Reading an antibody interface on toxin RelG

A tryptophan, ringed by glutamines and basic residues, sits on a helix of the bacterial toxin RelG. It marks one end of a site that runs across neighboring helices to a short strand, and our binder is an antibody Fv set against that surface.

Target: MRAQGHPWKLEFRAGAQRALEGLAQRNPHIASKLIQKIQWLRKNVDSIRHEKLRGREEYSLHFGQYRVLYELDWTQQRIVIVRVGAHNAAYRG

Starting binder: VH: EVQLVESGAEVVKPGASVKMSCKASGYTLTDRYMHWIKQTPGQGLEWIGAINLGSGYTSYTQKFKVKATLTSDKSSSTAYMQLSSLTSEDSAVYFCARLYTDDDTYFDYWGQGTSVTVSS VL: DIVMTQSPASLTVSLGQRATISCRASKSGGNIVFLLRHWYQQRPGQPPKLLIYLAHNLASGVPARFNGSGSGTDFTLNIHPVEEEDAATYYCQHELNNIYTFGSGTKLEIK

Predicted structure:
């Protein structure tokens, strides 16, 4: 069993950071839980099945009606959070 | 119900070593980290490192990598920190603390602190 | 390397008034998320106690007169109304790449 504590480096693109700041102003509880999910992601990269977007290099992490698009750099063990947004229809699909 | 109970105060001479303990109870300790934080009198808080209580895996800041050695005893739910080659700069209060979950970044429970005084 | 700078280093506030404590993270690129900021209260002779987590959430048992806010690299703790039991040192805290960094501390005294 892999020991927790080998978390990947975490980087946010400027747009993703702005989106999280905006979400935190509108709904701080949702923003907090989304951040906790991202922290879970960086600490569990090796043990989870990443959902890749069709025809793109990004992966998708879902939380309620929100999704987080991210890239993985396996060489540097780095996660780049590219976009954060709400997609009502996309979350159902 | 969560408790972190640290060993008692130590008065030691320069150049000596000291080993302190932190006994954890009240939660599932499997695959959980124990963190150590230094507080210098009248100064701020400095994170030293962490140890996984189950696996024994350790992580340290660069500053403490030589000074501190973290170990654990899984059967007694106890984490240990040994400080070596003590100087007056090592006189401090040393806390153990846990993150709320190891996926979180804030410390929700702290031990009562172990005071170390390095005195000639 | 993130440096957490608190201001002021100490302040004295009259009972019932507002205390405002600031914490600023150094700007070292786009890796800073203000929601990863936490506050601790440490009364004399006691360990630090979690006060606010994830910028604005009150820890269990913390009264509503404590409020955390912020954006970007700036993060504040507000206490209103200030009570005698609030005399303590307050620390902000951040994590980046598995390194936990505490602010320099702010000592609050009640007049």
């Amino acid at each position: 069993m892999r020991a927790q504590g080998h978390p990947w480096k975490l980087e946010f693109r400027a747009g993703a950071q702005r989106a999280l700041e905006g979400l935190a102003q509108r709904n701080p509880h949702i923003a907090s839980k989304l951040i906790q999910k991202i922290q879970w992601l960086r600490k569990n990269v090796d043990s989870i099945r990443h959902e890749k977007l069709r025809g793109r290099e990004e992966y998708s992490l879902h939380f309620g009606q929100y999704r987080v698009l991210y890239e993985l750099d396996w060489t540097q063990q780095r996660i780049v959070i590219v976009r954060v947004g709400a997609h009502n229809a996309a979350y159902r699909g | 119900e969560v408790q972190l109970v640290e060993s008692g105060a130590e008065v030691v001479k320069p150049g000596a070593s000291v080993k302190m303990s932190c006994k954890a109870s009240g939660y599932t300790l499997t695959d959980r980290y124990m963190h150590w934080i230094k507080q210098t009198p009248g100064q701020g808080l400095e994170w030293i490192g962490a140890i996984n209580l189950g696996s024994g895996y350790t992580s340290y800041t660069q500053k403490f990598k030589v000074k501190a050695t973290l170990t654990s005893d899984k059967s007694s739910s106890t984490a240990y920190m040994q400080l070596s080659s003590l100087t007056s700069e090592d006189s401090a209060v040393y806390f153990c603390a846990r993150l709320y979950t190891d996926d979180d970044t804030y410390f929700d429970y702290w031990g009562q602190g172990t005071s170390v005084t390095v005195s000639s | 390397d993130i440096v957490m700078t608190q201001s002021p280093a100490s302040l004295t506030v009259s009972l019932g008034q507002r205390a405002t404590i600031s914490c600023r993270a150094s700007k070292s690129g786009g890796n800073i998320v203000f929601l990863l900021r936490h506050w601790y209260q440490q009364r004399p002779g006691q360990p630090p106690k979690l006060l606010i987590y994830l910028a604005h959430n009150l820890a269990s048992g913390v009264p509503a007169r404590f409020n955390g806010s912020g954006s970007g690299t700036d993060f504040t703790l507000n206490i209103h109304p200030v009570e005698e039991e609030d005399a303590a040192t307050y620390y902000c805290q951040h994590e980046l790449n598995n390194i936990y960094t505490f602010g320099s501390g702010t000592k609050l005294e009640i007049k």

Every structure and outcome here comes from computation, and none has been tested by experiment. Numbering is sequential along each chain.

At the start, heavy-chain CDR-H3 meets that tryptophan, target W40, along with Q36 and K43. Light-chain CDR-L1 stretches from target E11 and F12 to the helices, CDR-L2 lies by P28, H29 and S32, and CDR-L3 reaches P7 and R42. Each variant is made from the baseline, the best design so far, and compared with it.

1. Would you expect heavy-chain Y33F with light-chain N31D/L54I to help this binder engage the target? Prediction: no, it should hinder engagement. The original residues touch target Q4, E11 and S32/Q36, respectively, but the variant cannot be placed reliably. An aspartate beside E11 might be repelled, though no single mutation can be blamed.

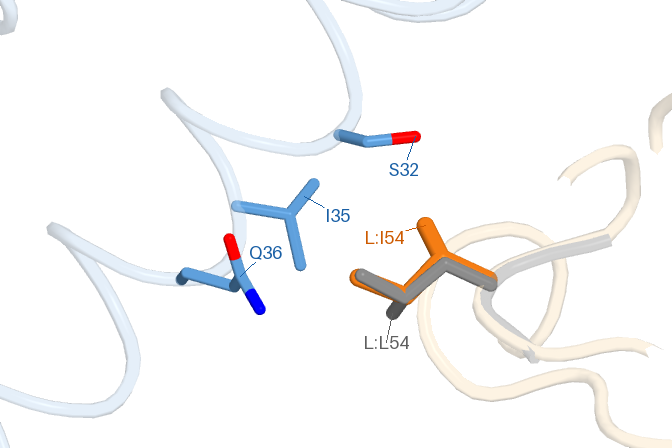
Light-chain L54I, overlaid on the earlier pose near target S32, I35 and Q36, with the old side chain gray, the new one orange and target residues blue. These views use one predicted model apiece and draw its polar contacts as dashes; the text counts only contacts that most of the models share.

2. Does light-chain I32G/F34E/N97E leave binding better or worse than the baseline? Prediction: far worse. Light-chain F34 lies against target E21, while I32 grazes target Q17 and N97 grazes target K9 and R42. No dependable pose emerges, and trading a ring for a like charge beside E21 is one plausible cause.

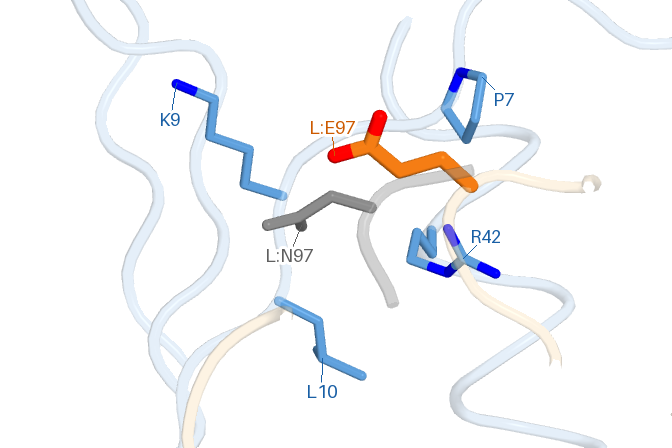
Light-chain N97E with target P7, K9, L10 and R42.

3. Is the heavy-chain D31S variant a stronger binder or a weaker one? Prediction: neither; it binds about equally. The aspartate only brushes target R2 and the serine finds no lasting partner, so this position seems peripheral.

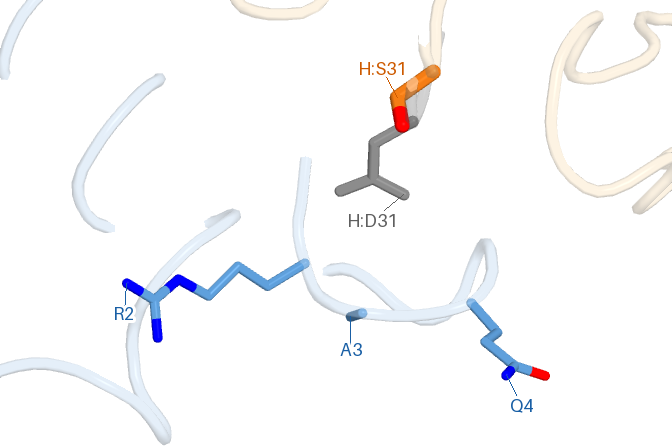
Heavy-chain D31S with target R2, A3 and Q4.

4. What happens to binding if we go with light-chain N57D? Prediction: it gets weaker. This CDR-L2 asparagine hydrogen-bonds to target H29 and S32. Aspartate keeps the shape but adds charge and cannot donate a hydrogen bond, which may matter, although the variant's pose is too uncertain to tell.

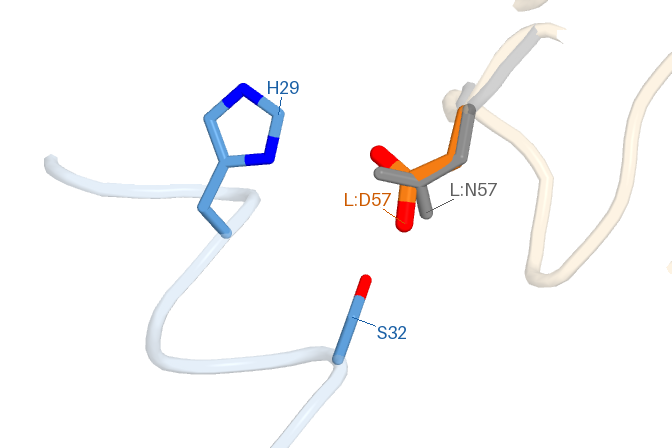
Light-chain N57D, overlaid on the earlier pose near target H29 and S32.

5. If you tried light-chain G30W/F34R/L54T, what would you anticipate? Prediction: a steep decline. The original residues skim target F12, rest on E21 and cover S32/Q36, respectively. Arginine might seem a natural partner for E21, but here it comes with added bulk in CDR-L1 and a smaller side chain in CDR-L2, and without a trustworthy pose the cause stays open.

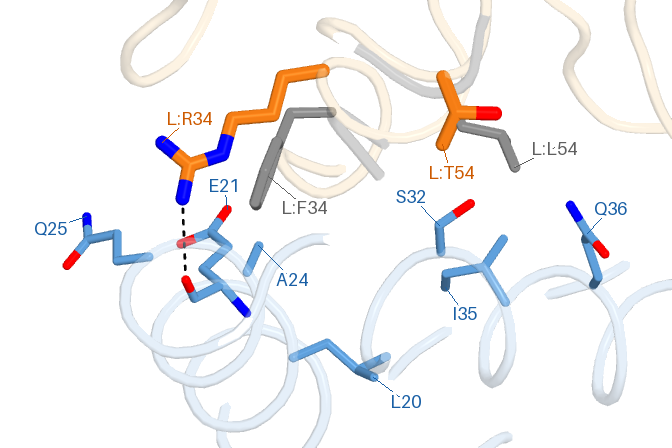
Light-chain F34R/L54T with target L20, E21, A24, Q25, S32, I35 and Q36.

6. Does the light-chain N31Q variant bind more tightly than the baseline? Prediction: yes, much more tightly. Asparagine rests against target E11, whereas glutamine lies against F12 and hydrogen-bonds to its backbone, probably because the extra methylene lets the amide reach the strand. The pose shifts, and heavy-chain D103 gains a salt bridge to target K43 while light-chain E95 loses its bridge to target R42. This becomes the baseline.

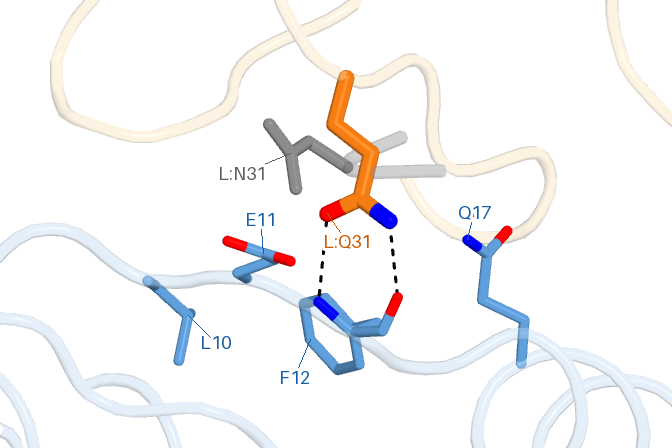
Light-chain N31Q with target L10, E11, F12 and Q17.

7. Should heavy-chain D103L with light-chain V33I/N98D help engagement? Prediction: yes, it should help. Heavy-chain L103 gives up the salt bridge but spreads over target Q36, Q39, W40 and K43, whose ring and methylenes suit a nonpolar partner. Light-chain I33 keeps valine's contacts with target F12 and Q17, and light-chain D98 turns a hydrogen bond with target R42 into a salt bridge. The mutations share the credit and all enter the baseline.

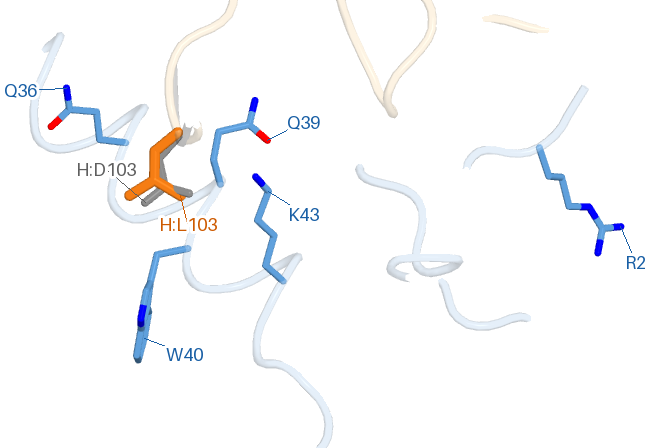
Heavy-chain D103L with target R2, Q36, Q39, W40 and K43.

8. Is binding better or worse with heavy-chain L103E and light-chain H56F/L96F? Prediction: worse. The glutamate keeps only target W40, forming no salt bridge with K43. Light-chain F56 trades a hydrogen bond to target Q25 for contact with A24, and light-chain F96 touches target F12 as well as L10. The added aromatic contacts apparently fail to offset the losses.

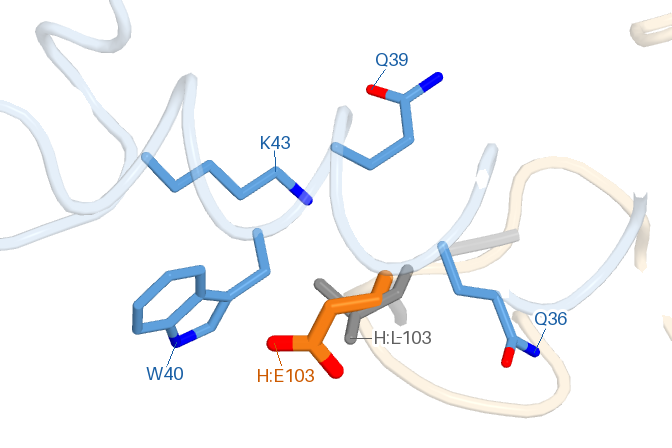
Heavy-chain L103E with target Q36, Q39, W40 and K43.

9. Does light-chain D98G make a stronger binder or a weaker one? Prediction: a much weaker one. The salt bridge to target R42 dwindles to a glancing touch. Because this mutation stands alone, it argues that the aspartate matters, through its charge and perhaps because glycine loosens CDR-L3.

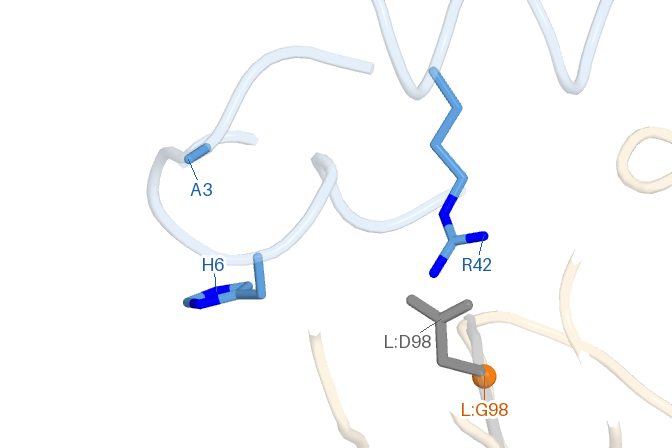
Light-chain D98G with target A3, H6 and R42.

10. What does light-chain L35N do to binding? Prediction: it weakens it. Leucine nestles among target L20, A24 and I35. Asparagine still meets L20 and I35, even hydrogen-bonding to the L20 backbone, but loses A24. That bond probably does not repay the cost of stripping water from an amide in a hydrophobic patch.

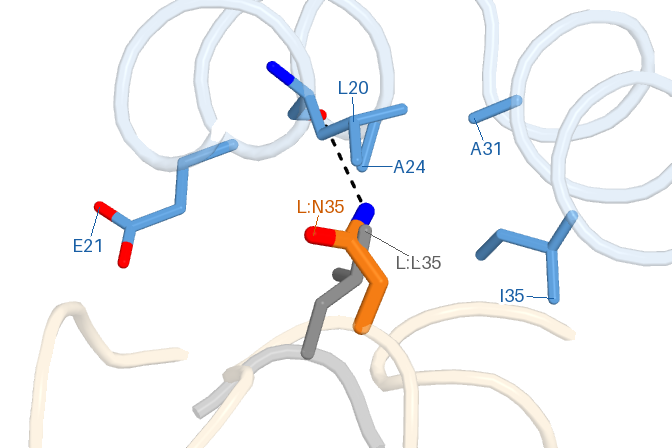
Light-chain L35N with target L20, E21, A24, A31 and I35.

11. What would you anticipate from light-chain Q31P/I32S/D98N? Prediction: a large decline. Proline loses the hydrogen bond to the target F12 backbone, and asparagine touches target P7 instead of pairing with R42. Serine, like isoleucine, only grazes target Q17. The pose moves and light-chain E95 takes up R42, apparently too little to replace the lost anchors.

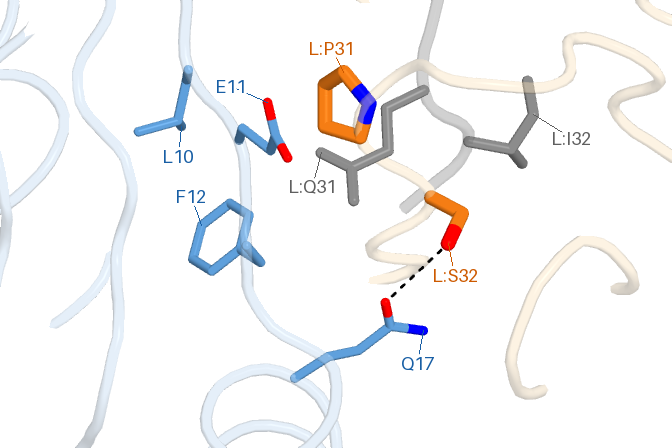
Light-chain Q31P/I32S with target L10, E11, F12 and Q17.

12. Does the light-chain F34Y/L54D variant bind more tightly? Prediction: yes, it does. Tyrosine keeps the ring against target E21, adds A24 and hydrogen-bonds to Q25, while light-chain H56 loses its own bond to that glutamine. Aspartate gives up leucine's contact with target I35 but hydrogen-bonds to S32. Each offers a polar group to a polar neighbor, so either may contribute, and both join the baseline.

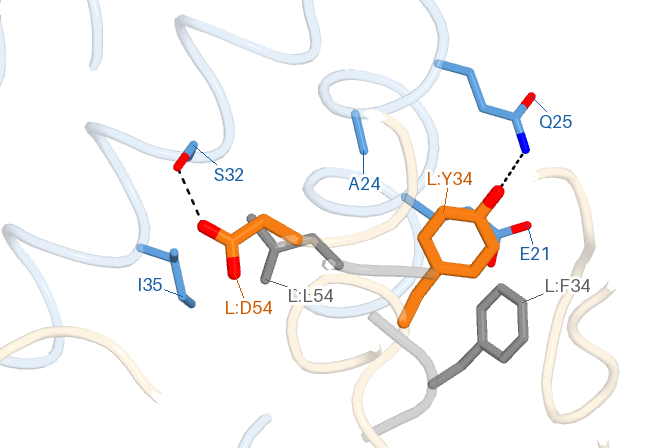
Light-chain F34Y/L54D with target E21, A24, Q25, S32 and I35.

13. Would you expect light-chain I32V/Y34L/D98E to help? Prediction: no, it should hinder engagement badly. Valine loses a faint contact with target Q17, and leucine holds none of tyrosine's partners, E21, A24 and Q25. Glutamate keeps the charge yet touches target P7 instead of bridging to R42, suggesting that reach matters too. The blame cannot be divided.

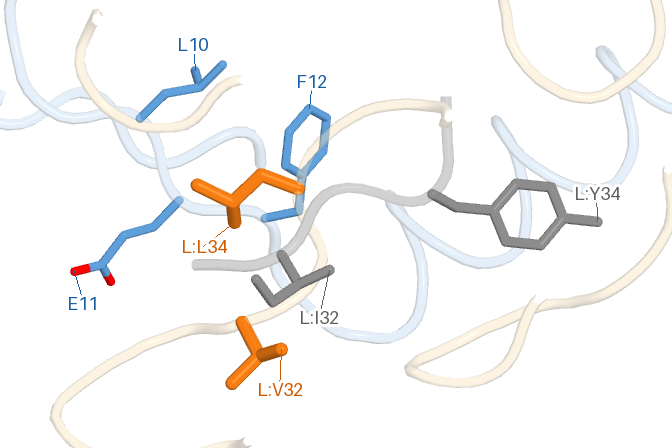
Light-chain Y34L/I32V near target L10, E11 and F12, with the old binder overlaid on the new pose.

14. Does light-chain I33Y leave binding better or worse? Prediction: worse. Isoleucine touches target F12 and Q17, but tyrosine keeps only F12. The pose shifts and light-chain Q31 loses its hydrogen bond to the target backbone, as though the ring were too bulky here.

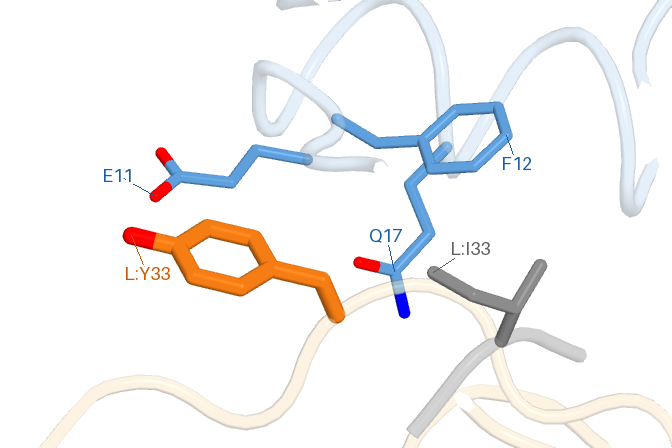
Light-chain I33Y near target E11, F12 and Q17, with the old binder overlaid on the new pose.

15. Is heavy-chain L103M with light-chain L35P stronger or weaker? Prediction: far weaker. Methionine keeps target W40 and K43 but loses Q39, and proline stays on the hydrophobic patch, exchanging target A31 for E21. As the pose shifts, light-chain Q31 loses its bond to the strand and light-chain Y34 leaves target E21 and A24. Proline may distort CDR-L1, though it is not tested alone.

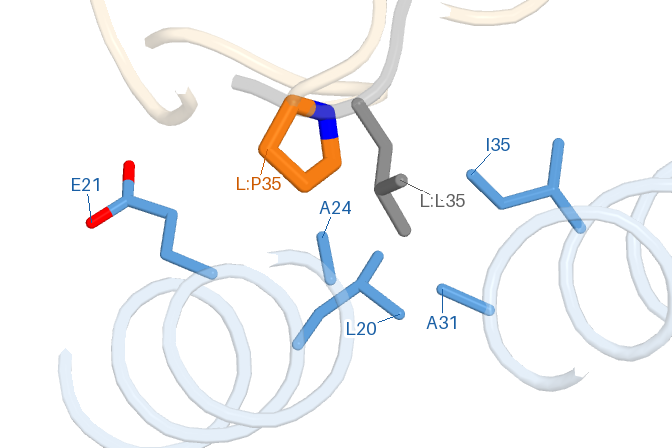
Light-chain L35P with target L20, E21, A24, A31 and I35.

16. What happens if we go with heavy-chain D102N? Prediction: binding is roughly unchanged. Both side chains make only fleeting contact with target K43, so this CDR-H3 charge seems to add little.

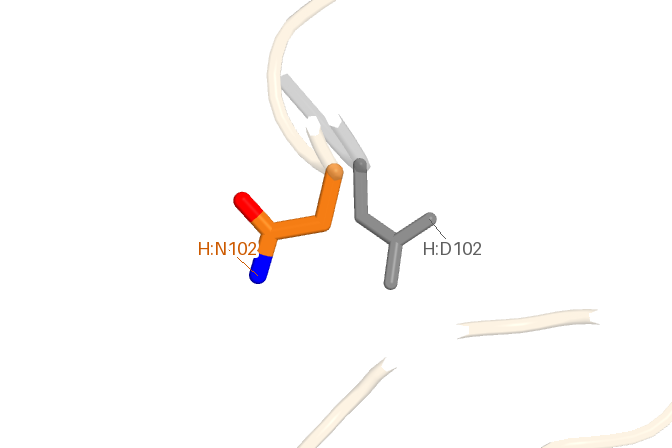
Heavy-chain D102N, with no target residue near enough to draw.

17. If you tried light-chain I33F, what would you anticipate? Prediction: a decline. Like tyrosine, phenylalanine keeps target F12 and loses Q17, and the neighboring light-chain Y34 lets go of target A24 and Q25. With both aromatics faring worse, the likely problem is the ring itself rather than the hydroxyl.

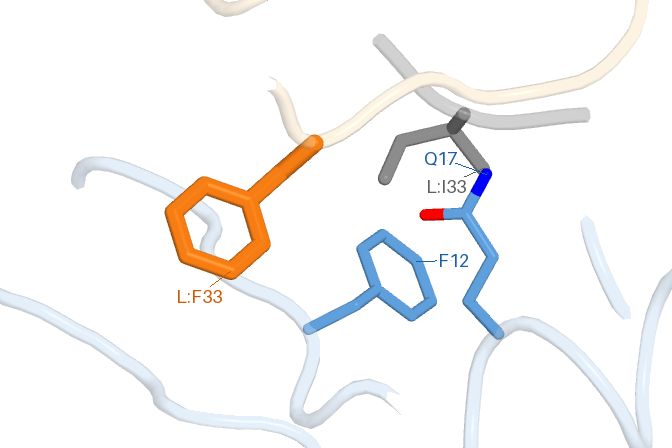
Light-chain I33F near target F12 and Q17, with the old binder overlaid on the new pose.

The best design is variant 12, carrying heavy-chain D103L and light-chain N31Q/V33I/F34Y/L54D/N98D. It is predicted to bind far better than the start, with a confidently modelled interface.

Final binder: VH: EVQLVESGAEVVKPGASVKMSCKASGYTLTDRYMHWIKQTPGQGLEWIGAINLGSGYTSYTQKFKVKATLTSDKSSSTAYMQLSSLTSEDSAVYFCARLYTDLDTYFDYWGQGTSVTVSS VL: DIVMTQSPASLTVSLGQRATISCRASKSGGQIIYLLRHWYQQRPGQPPKLLIYDAHNLASGVPARFNGSGSGTDFTLNIHPVEEEDAATYYCQHELNDIYTFGSGTKLEIK

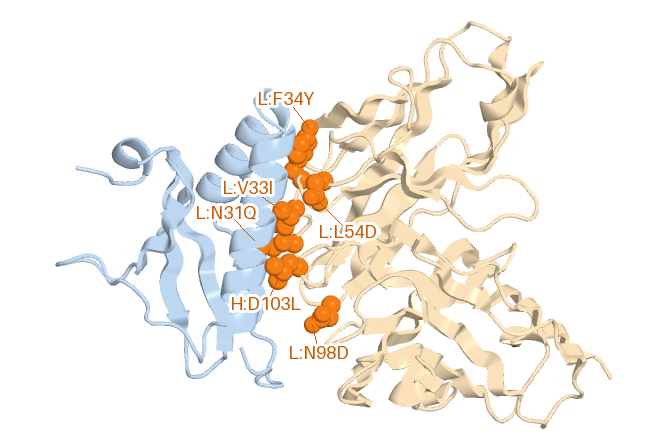
The whole final complex, with the target pale blue, the binder pale orange and side chains that differ from the start as orange spheres.

So what does RelG want from a binder? The predictions favor a light-chain CDR-L1 with glutamine at 31 to reach the target F12 backbone, a branched aliphatic residue at 33 between target F12 and Q17, and leucine at 35 on the target's L20, A24, A31 and I35 patch. They also favor light-chain aspartate at 98 for target R42 and asparagine at 57 beside target P28 and H29.

With support only from combined mutations, they favor light-chain tyrosine at 34 for target Q25, light-chain aspartate at 54 for target S32, and heavy-chain leucine at 103 across target W40. Heavy-chain D104 hydrogen-bonds to target Q36 but is never varied, while heavy-chain 31 and 102 tolerate the mutations tried.

In the light chain, the predictions advise against rings at 33, a polar residue at 35, aspartate at 57 and glycine at 98, and more tentatively against prolines in CDR-L1 or losing the ring at 34.